The target is the penicillinase repressor.

Target sequence: MSYAKLTKRESEIMEILWDNNNAMSANDIMISSNNISLATIQQSLQKLLKMNYVYVSGIGKNKKAITRLYRPSISEADYISSFITQSTSLKIASNFIEQTEDDEILEELSKLIEKKRKSKLKG

Starting nanobody, numbered sequentially along the chain: QVQLQESGGGLVQAGGSLRLSCTTSGRLPDNYELSWFRQAPGEEREFVGAIVIGSGSTYYADSVKGRFTISRDNAKNTFYLQMNSLKTEDTAVYYCAAVPVTGTIKEEDYAYWGQGTQVTVSS

Predicted structure:
């Protein structure tokens, strides 16, 4: 899938969202940022919503106002992968496999490879 | 400036379904969402769900997630709230509102509201 490249501010917001397991309000994003104003965050979120790079996953509790909670619609892996070649991706995967000491990660990768090969069985 | 009109309310037994409509006097801007709110007697107005005009994505309050669905018919400038598996606690006056898609919005700022339609769920 092809993605439009994010601006500096959009990237900063997406990185905060990708790094957080919980949905975040615009104010939560501001607090996690390096001095980005709330107005700038809201303007950037408006564009990211239109692009479908973020979505509203819920609301915060508030008496008379909507406090929207945002999550990324696209994964960091998919976004970054869209800008690199297949050969570079293979090198990245090879370096990761070679450097990891975690047998559980290696077993998970082996299962993913085998599942993919079986789904491509001659049929 | 934009006029909103709800319809489709009524009496329904618990477990039943009902579809509300919200007709707008014109096309809503892409930086808006069409939101549904509800208010039970003696309680504050509660957010139900919304559809983001620019992207078409929807989101819901936890209390209705999985039971209510928002859709639209752009040709008719009409939005729908399909309410399934209704419970007595869903009894309320339901309002549609057009609100900006980002930030915290005070009830009186930059929003357009309908007059409301009564939904009564009997046991």
């Amino acid at each position: 899938m092809s993605y439009a490249k994010l601006t500096k501010r959009e990237s900063e917001i997406m990185e905060i969202l990708w790094d957080n397991n919980n949905a975040m309000s615009a104010n939560d994003i501001m607090i996690s940022s390096n001095n980005i104003s709330l107005a700038t965050i809201q303007q950037s979120l408006q564009k990211l919503l239109k692009m479908n790079y973020v979505y509203v996953s819920g609301i915060g509790k508030n008496k008379k106002a909507i406090t929207r909670l945002y999550r990324p619609s696209i994964s960091e892996a998919d976004y970054i992968s869209s800008f690199i070649t297949q050969s570079t991706s293979l090198k990245i995967a090879s370096n990761f496999i070679e450097q990891t000491e975690d047998d559980e990660i290696l077993e998970e990768l082996s299962k993913l490879i085998e599942k993919k090969r079986k789904s491509k069985l001659k049929g | 400036q934009v006029q909103l009109q709800e319809s489709g309310g009524g009496l329904v037994q618990a477990g039943g379904s009902l579809r509300l409509s919200c007709t707008t006097s014109g096309r809503l801007p892409d930086n808006y969402e069409l939101s549904w709110f509800r208010q039970a007697p003696g309680e504050e107005r509660e957010f139900v769900g919304a559809i983001v005009i620019g992207s078409g994505s929807t989101y819901y309050a936890d209390s209705v997630k999985g039971r209510f669905t928002i859709s639209r018919d752009n040709a008719k400038n009409t939005f729908y709230l399909q309410m399934n598996s209704l419970k007595t606690e869903d009894t309320a006056v339901y309002y549609c509102a057009a609100v900006p898609v980002t930030g915290t919005i005070k009830e009186e700022d930059y929003a357009y509201w309908g007059q409301g339609t009564q939904v009564t769920v009997s046991s």

Every structure and every effect on binding described here comes from computation, not from an experiment.

## Trial 1: Ser55 and Gly103

What happens when the nanobody takes serine 55 to aspartate in CDR2 and glycine 103 to histidine in CDR3?

Prediction: The pair is strongly deleterious. In the starting design, Ser55 grazes the target's Leu49, Lys50 and Asn52, while the backbone of Gly103 hydrogen-bonds to target Arg68. The variant has no reliable modelled pose. A rigid ring may fit poorly beside Arg68, but either substitution could be responsible.

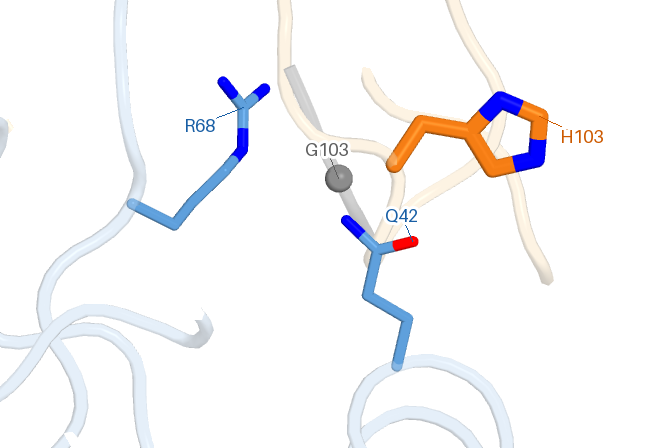
Glycine 103 to histidine near target Gln42 and Arg68, with the old residue in gray, the new one in orange and the target's residues in blue. Only one of the repeated predictions is pictured each time, with dashes for its possible hydrogen bonds; the discussion ignores those that don't recur across predictions.

## Trial 2: Tyr59

How does the design fare with tyrosine 59 to asparagine, in CDR2?

Prediction: This single substitution is highly deleterious. Tyr59 lies against the target's Val56 and Ile59 and hydrogen-bonds to its Arg68. With asparagine, the nanobody cannot be placed confidently. The short amide is probably unable to cover those hydrophobic strand residues and still reach the arginine.

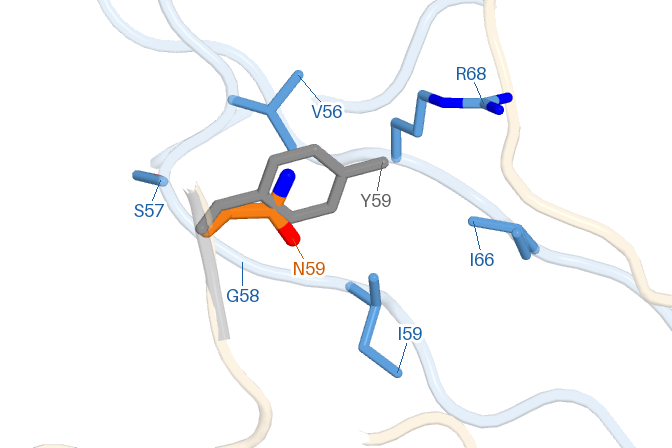
Tyrosine 59 to asparagine, overlaid on the earlier pose, with target Val56, Ile59 and Arg68.

## Trial 3: Ser55, Thr58 and Tyr59

What if CDR2 takes serine 55 to glycine, threonine 58 to tyrosine and tyrosine 59 to histidine?

Prediction: Together they are strongly deleterious, and no dependable pose emerges. The nanobody's Ser55 and Thr58 make only glancing contacts beforehand, the latter with target Val56. That makes the loss of Tyr59 the likeliest cause, since histidine offers a smaller, more polar ring, though this trial does not isolate it.

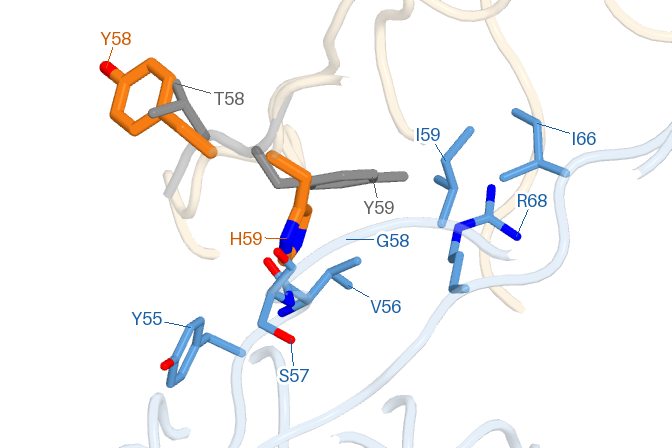
Tyrosine 59 to histidine and threonine 58 to tyrosine, overlaid on the earlier pose, with target Val56, Ile59 and Arg68.

## Trial 4: Val101 and Gly103

What comes of valine 101 to isoleucine and glycine 103 to methionine, both in CDR3?

Prediction: The combination is beneficial and becomes the best design so far. Val101 rests against target Leu49, whereas isoleucine, one carbon larger, also reaches Gln46 and Arg68. Both positions keep their backbone hydrogen bonds to Arg68.

Elsewhere, the nanobody's Pro100 loses its bond to that arginine, and Phe37 and Thr102 part from target Ile66 and Leu45, respectively. The broader packing of Ile101 may outweigh these losses, but the credit belongs to the pair.

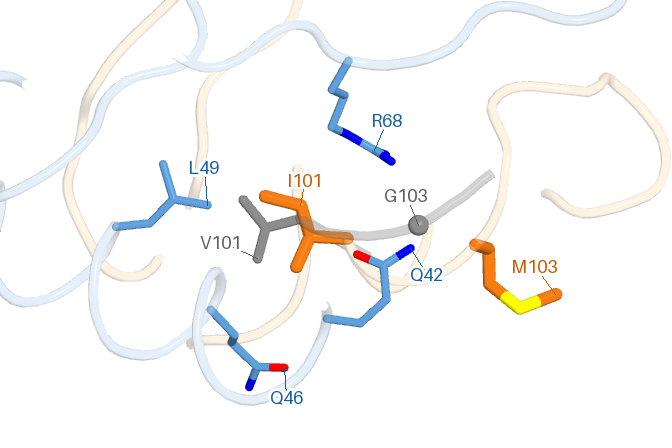
Valine 101 to isoleucine and glycine 103 to methionine, with target Gln42, Gln46, Leu49 and Arg68.

## Trial 5: Ser55 and Met103

What is the effect of serine 55 to asparagine together with methionine 103 to glycine?

Prediction: The result is roughly neutral, so neither is kept. Asn55 fits against target Asn52 and hydrogen-bonds both to it and to the backbone of Leu49, where serine only skims the surface. The nanobody's Thr104 also gains contact with target Ala65. Position 103, however, loses its backbone bond to Arg68, so gains and losses may cancel.

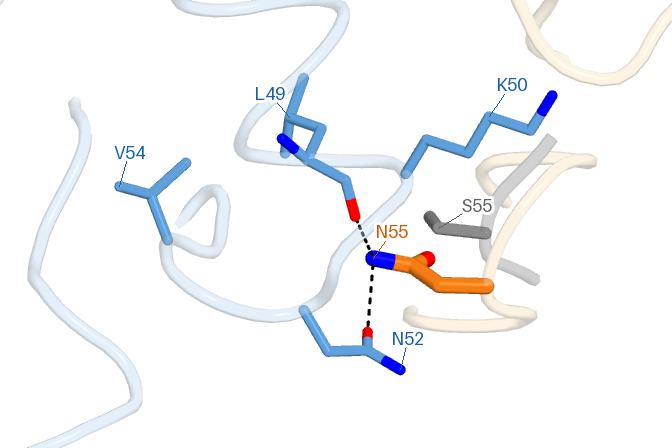
Serine 55 to asparagine beside target Leu49, Lys50 and Asn52.

## Trial 6: Asp30 and Tyr59

How do aspartate 30 to asparagine, in CDR1, and tyrosine 59 to phenylalanine play out?

Prediction: They are strongly deleterious, leaving no trustworthy pose. Asp30 forms a salt bridge with target Lys50, and Tyr59 hydrogen-bonds to target Arg68. The substitutions nearly preserve shape while removing a charge and a hydroxyl. This suggests that polar chemistry matters at one or both sites.

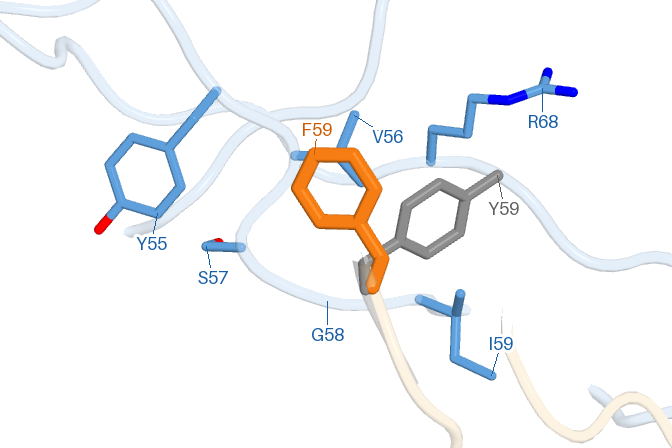
Tyrosine 59 to phenylalanine, overlaid on the earlier pose, with target Val56, Ile59 and Arg68.

## Trial 7: Asn31, Ile105 and Ala111

What about asparagine 31 to threonine in CDR1, with isoleucine 105 to threonine and alanine 111 to aspartate in CDR3?

Prediction: This set is beneficial, and all three carry forward. Thr105 keeps the backbone-to-backbone bond with target Ile66, but trades isoleucine's packing against Ile66 and Arg68 for a hydrogen bond to the arginine. A small hydroxyl side chain plausibly suits that charged neighbour. Position 31 loses its contact with target Gln46, and position 111 has no stable partner before or after.

The nanobody's Phe37, Tyr59 and Met103 gain contacts with target Ile66, Gly58 and Ala26, respectively. Meanwhile, the Asp30 salt bridge disappears, as does some packing by Tyr59 and Ile101. No single substitution can claim the gain.

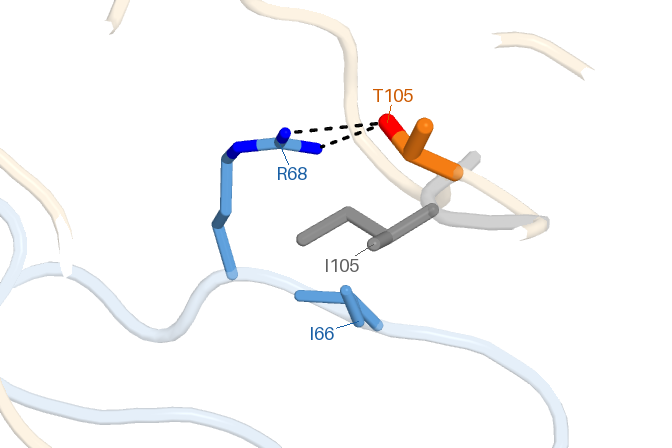
Isoleucine 105 to threonine next to target Ile66 and Arg68.

## Trial 8: Ser57 and Thr102

How does the nanobody respond to serine 57 to isoleucine in CDR2 and threonine 102 to asparagine in CDR3?

Prediction: The effect is large and deleterious. Beforehand, the nanobody's Ser57 brushes target Tyr55, and the Thr102 backbone bonds to target Arg68. Isoleucine might crowd the target's strand, or asparagine might reshape the loop, but without a reliable pose the cause stays open.

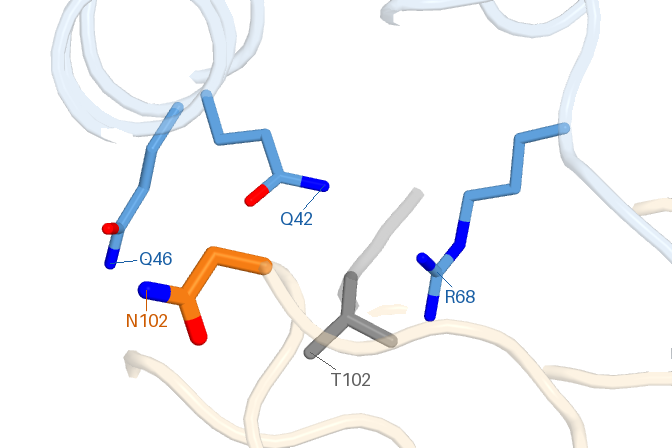
Threonine 102 to asparagine among target Gln42, Gln46 and Arg68.

## Trial 9: Asp30 and Tyr110

What follows from aspartate 30 to glycine plus tyrosine 110 to tryptophan?

Prediction: These two are strongly deleterious, and the complex cannot be modelled with confidence. In the best design so far, Asp30 only skims target Lys50, while Tyr110 in CDR3 leans on target Ile66. The larger tryptophan ring may not fit there, and glycine removes a charge and may loosen CDR1.

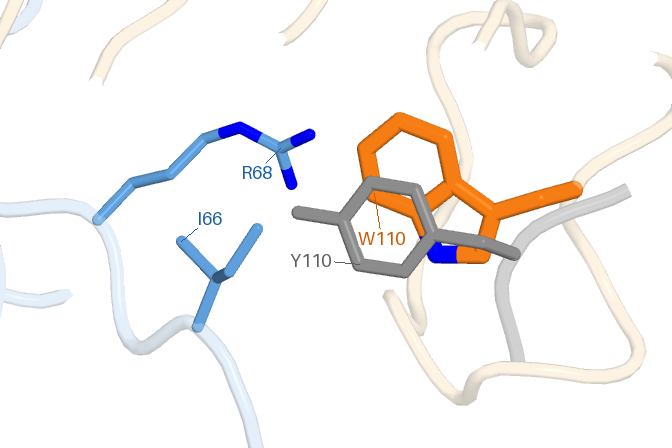
Tyrosine 110 to tryptophan near target Ile66 and Arg68.

## Trial 10: Val99

What does valine 99 to glycine do on its own in CDR3?

Prediction: It is deleterious, so valine stays. Val99 has only a marginal contact with target Arg68, and glycine has no lasting one. Further along the loop, Thr104 loses both its packing against target Ala65 and its hydrogen bond to Thr67, although Ile101 gains contact with Arg68. Valine therefore seems to work indirectly, by supporting the loop's shape.

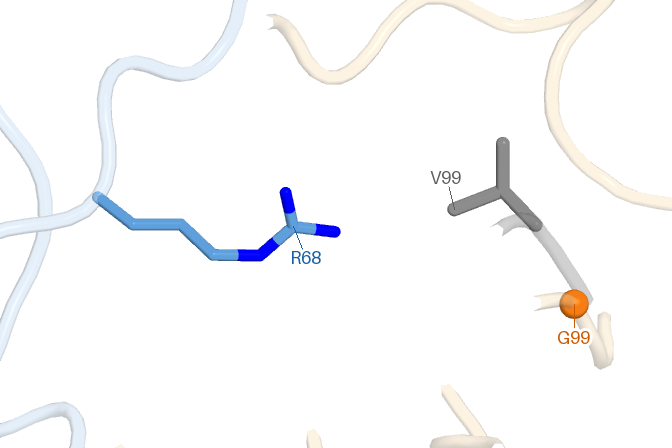
Valine 99 to glycine, shown with target Arg68.

## Trial 11: Thr104

Does threonine 104 to valine, also in CDR3, make a difference?

Prediction: The substitution is about neutral and is not adopted. Thr104 touches target Ala65 and hydrogen-bonds to Thr67. Valine, which has a methyl in place of the hydroxyl, packs against Thr67 instead. A small branched side chain appears to be enough here, with or without the bond.

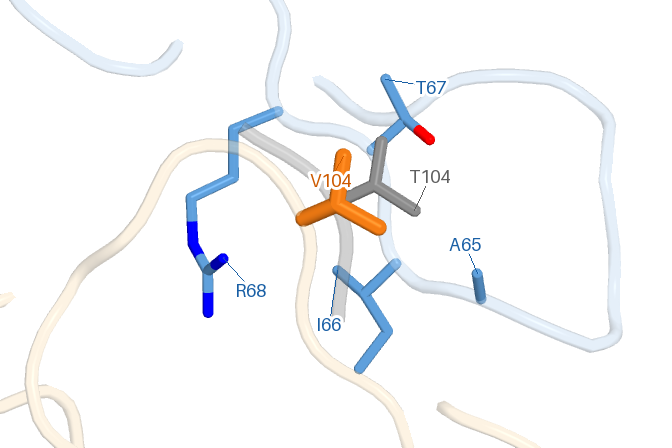
Threonine 104 to valine alongside target Ala65, Ile66 and Thr67.

## Trial 12: Thr102, Met103 and Thr105

What if CDR3 takes threonine 102 to aspartate, methionine 103 to alanine and threonine 105 to glutamine?

Prediction: The trio is deleterious. Asp102 lacks threonine's backbone bond to target Arg68. Ala103 still bonds to that arginine but gives up methionine's contacts with Ala26 and Leu38 on the target's helices. Gln105 lies against Ile66 and Arg68 without the hydrogen bonds that threonine makes to them.

Other contacts shift both ways, and the salt bridge from Asp30 to target Lys50 returns, but this apparently cannot offset the losses in CDR3.

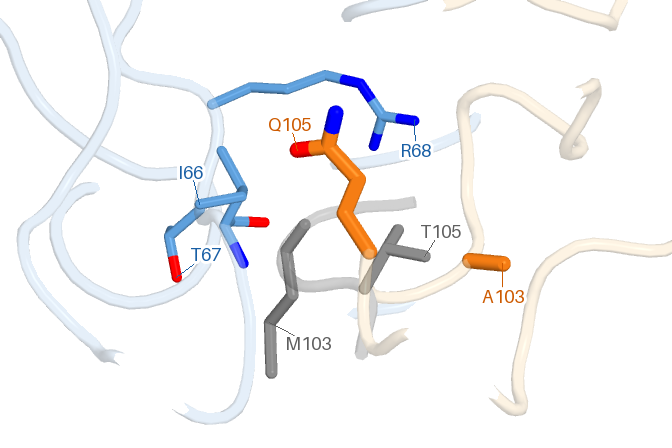
Methionine 103 to alanine and threonine 105 to glutamine, with the old binder overlaid on the new pose, near target Ile66, Thr67 and Arg68.

## Trial 13: Ser55

How does serine 55 to glycine fare by itself?

Prediction: It is beneficial, giving a new best design so far. Like serine, glycine only grazes target Leu49 and Asn52, now with Lys50 too, so local contacts do not explain the gain. In CDR1, Asp30 packs against target Lys50 and forms the salt bridge, and Thr31 meets target Gln46, while Phe37 and Tyr59 lose touch with target Ile66 and Gly58. Glycine's backbone freedom may let the loops settle differently.

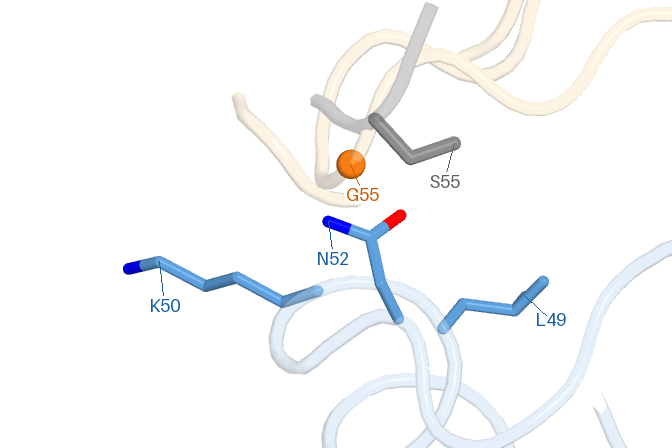
Serine 55 to glycine beside target Leu49, Lys50 and Asn52.

## Trial 14: Glu33, Thr102 and Met103

What results from glutamate 33 to tyrosine in CDR1, with threonine 102 to glutamate and methionine 103 to asparagine?

Prediction: The outcome is strongly deleterious, with no credible pose. All three original residues engage target Arg68, Glu33 through a salt bridge and the others through their backbones. Met103 also nestles against target Ala26, Asn27 and Leu38. Removing both the arginine's charge partner and this packing is a plausible cause, though the effects cannot be separated.

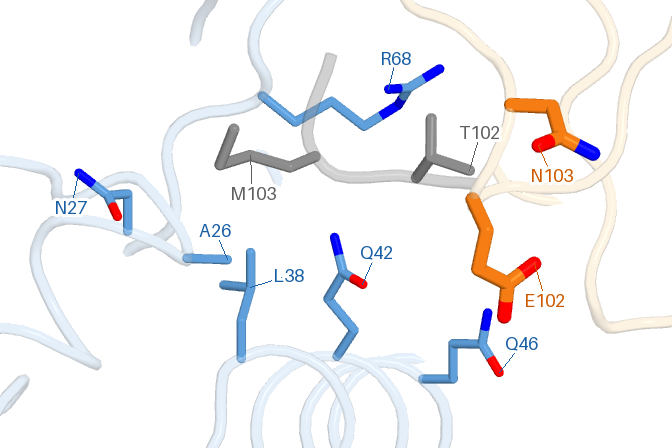
Methionine 103 to asparagine and threonine 102 to glutamate, overlaid on the earlier pose, with target Ala26, Asn27, Leu38 and Arg68.

## Trial 15: Gly54, Ser57 and Met103

Where do glycine 54 to asparagine, serine 57 to valine and methionine 103 to glycine lead?

Prediction: As a group they are highly deleterious, and the pose becomes uncertain. In CDR2, Gly54 brushes target Leu49 and Lys50, while Ser57 sits against target Tyr55 and hydrogen-bonds to the Val56 backbone. Valine has no hydroxyl for that bond. Gly103 gives up methionine's side chain, but earlier designs tolerate glycine there, so the CDR2 substitutions may bear much of the cost.

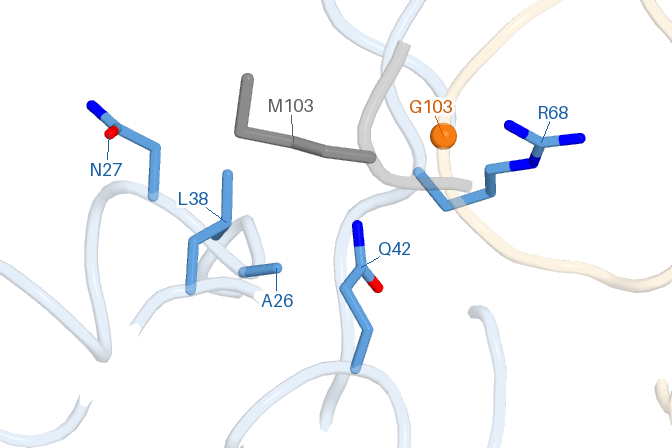
Methionine 103 to glycine, with target Ala26, Asn27, Leu38 and Arg68.

## Trial 16: Thr31

What changes with threonine 31 to glutamine, in CDR1?

Prediction: The swap is essentially neutral, and threonine is retained. Thr31 rests against target Gln46, whereas the longer glutamine makes only faint contact with it. That packing probably contributes little.

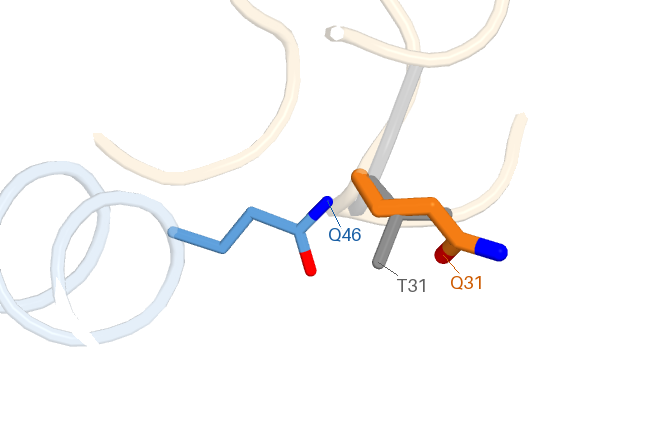
Threonine 31 to glutamine near target Gln46.

## Trial 17: Gly55, Tyr59 and Thr102

How do glycine 55 to glutamine, tyrosine 59 to phenylalanine and threonine 102 to alanine work out?

Prediction: They are strongly deleterious, and the nanobody shifts on the target. Gln55 adds hydrogen bonds to target Asn52 and the backbones of Leu49 and Val54, and packs against target Tyr55. Phe59 still covers target Val56 and Ile59, and Ala102 meets Leu45 and Gln46.

Yet positions 59 and 102 both lose their hydrogen bonds to target Arg68, and Asp30 loses its salt bridge. The new contacts seem a poor exchange for these, although no one substitution can be blamed.

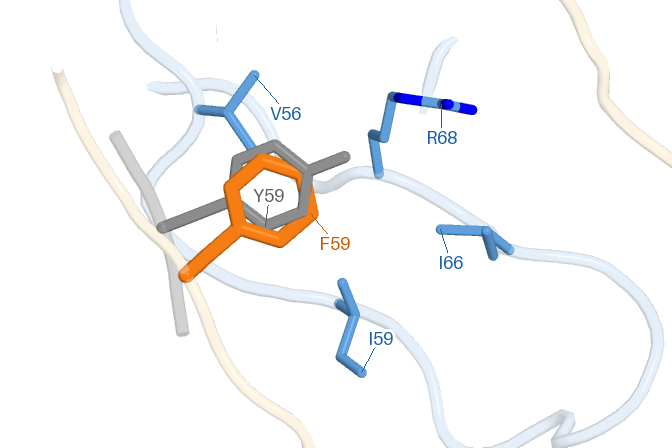
Tyrosine 59 to phenylalanine among target Val56, Ile59, Ile66 and Arg68.

## What the predictions favor

The best design overall comes from trial 13 and is predicted to bind far better than the start. It carries asparagine 31 to threonine, serine 55 to glycine, valine 101 to isoleucine, glycine 103 to methionine, isoleucine 105 to threonine and alanine 111 to aspartate.

Final sequence: QVQLQESGGGLVQAGGSLRLSCTTSGRLPDTYELSWFRQAPGEEREFVGAIVIGGGSTYYADSVKGRFTISRDNAKNTFYLQMNSLKTEDTAVYYCAAVPITMTTKEEDYDYWGQGTQVTVSS

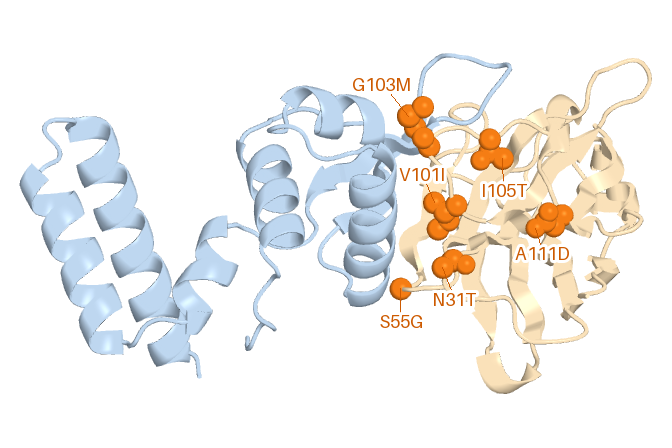
The final complex, with the target in pale blue, the nanobody in pale orange and the side chains that differ from the start as orange spheres.

Above all, the predictions favor a binder that surrounds target Arg68. Glu33 supplies the opposite charge, Tyr59 and Thr105 offer hydroxyls, and the backbone at positions 102 and 103 adds further hydrogen bonds.

Around that centre, they favor hydrophobic packing. The nanobody's Phe47 and Tyr59 lay aromatic rings over target Val56, Ile59 and Ile66, and the long, flexible Met103 reaches target Ala26, Asn27 and Leu38. Branched residues suit CDR3, with Ile101 against the arginine and Val99 apparently bracing the loop. In CDR2, the favored design has small residues, glycine at 54 and 55 and a hydrogen-bonding serine at 57, while Asp30 in CDR1 pairs with target Lys50. There is some latitude at positions 31 and 104, which accept glutamine and valine, respectively.

The predictions argue most clearly against replacing Tyr59, since every variant without it fares far worse. They also disfavor trimming Val99 to glycine, and combinations that strip away the partners of target Arg68, even when those add hydrogen bonds elsewhere.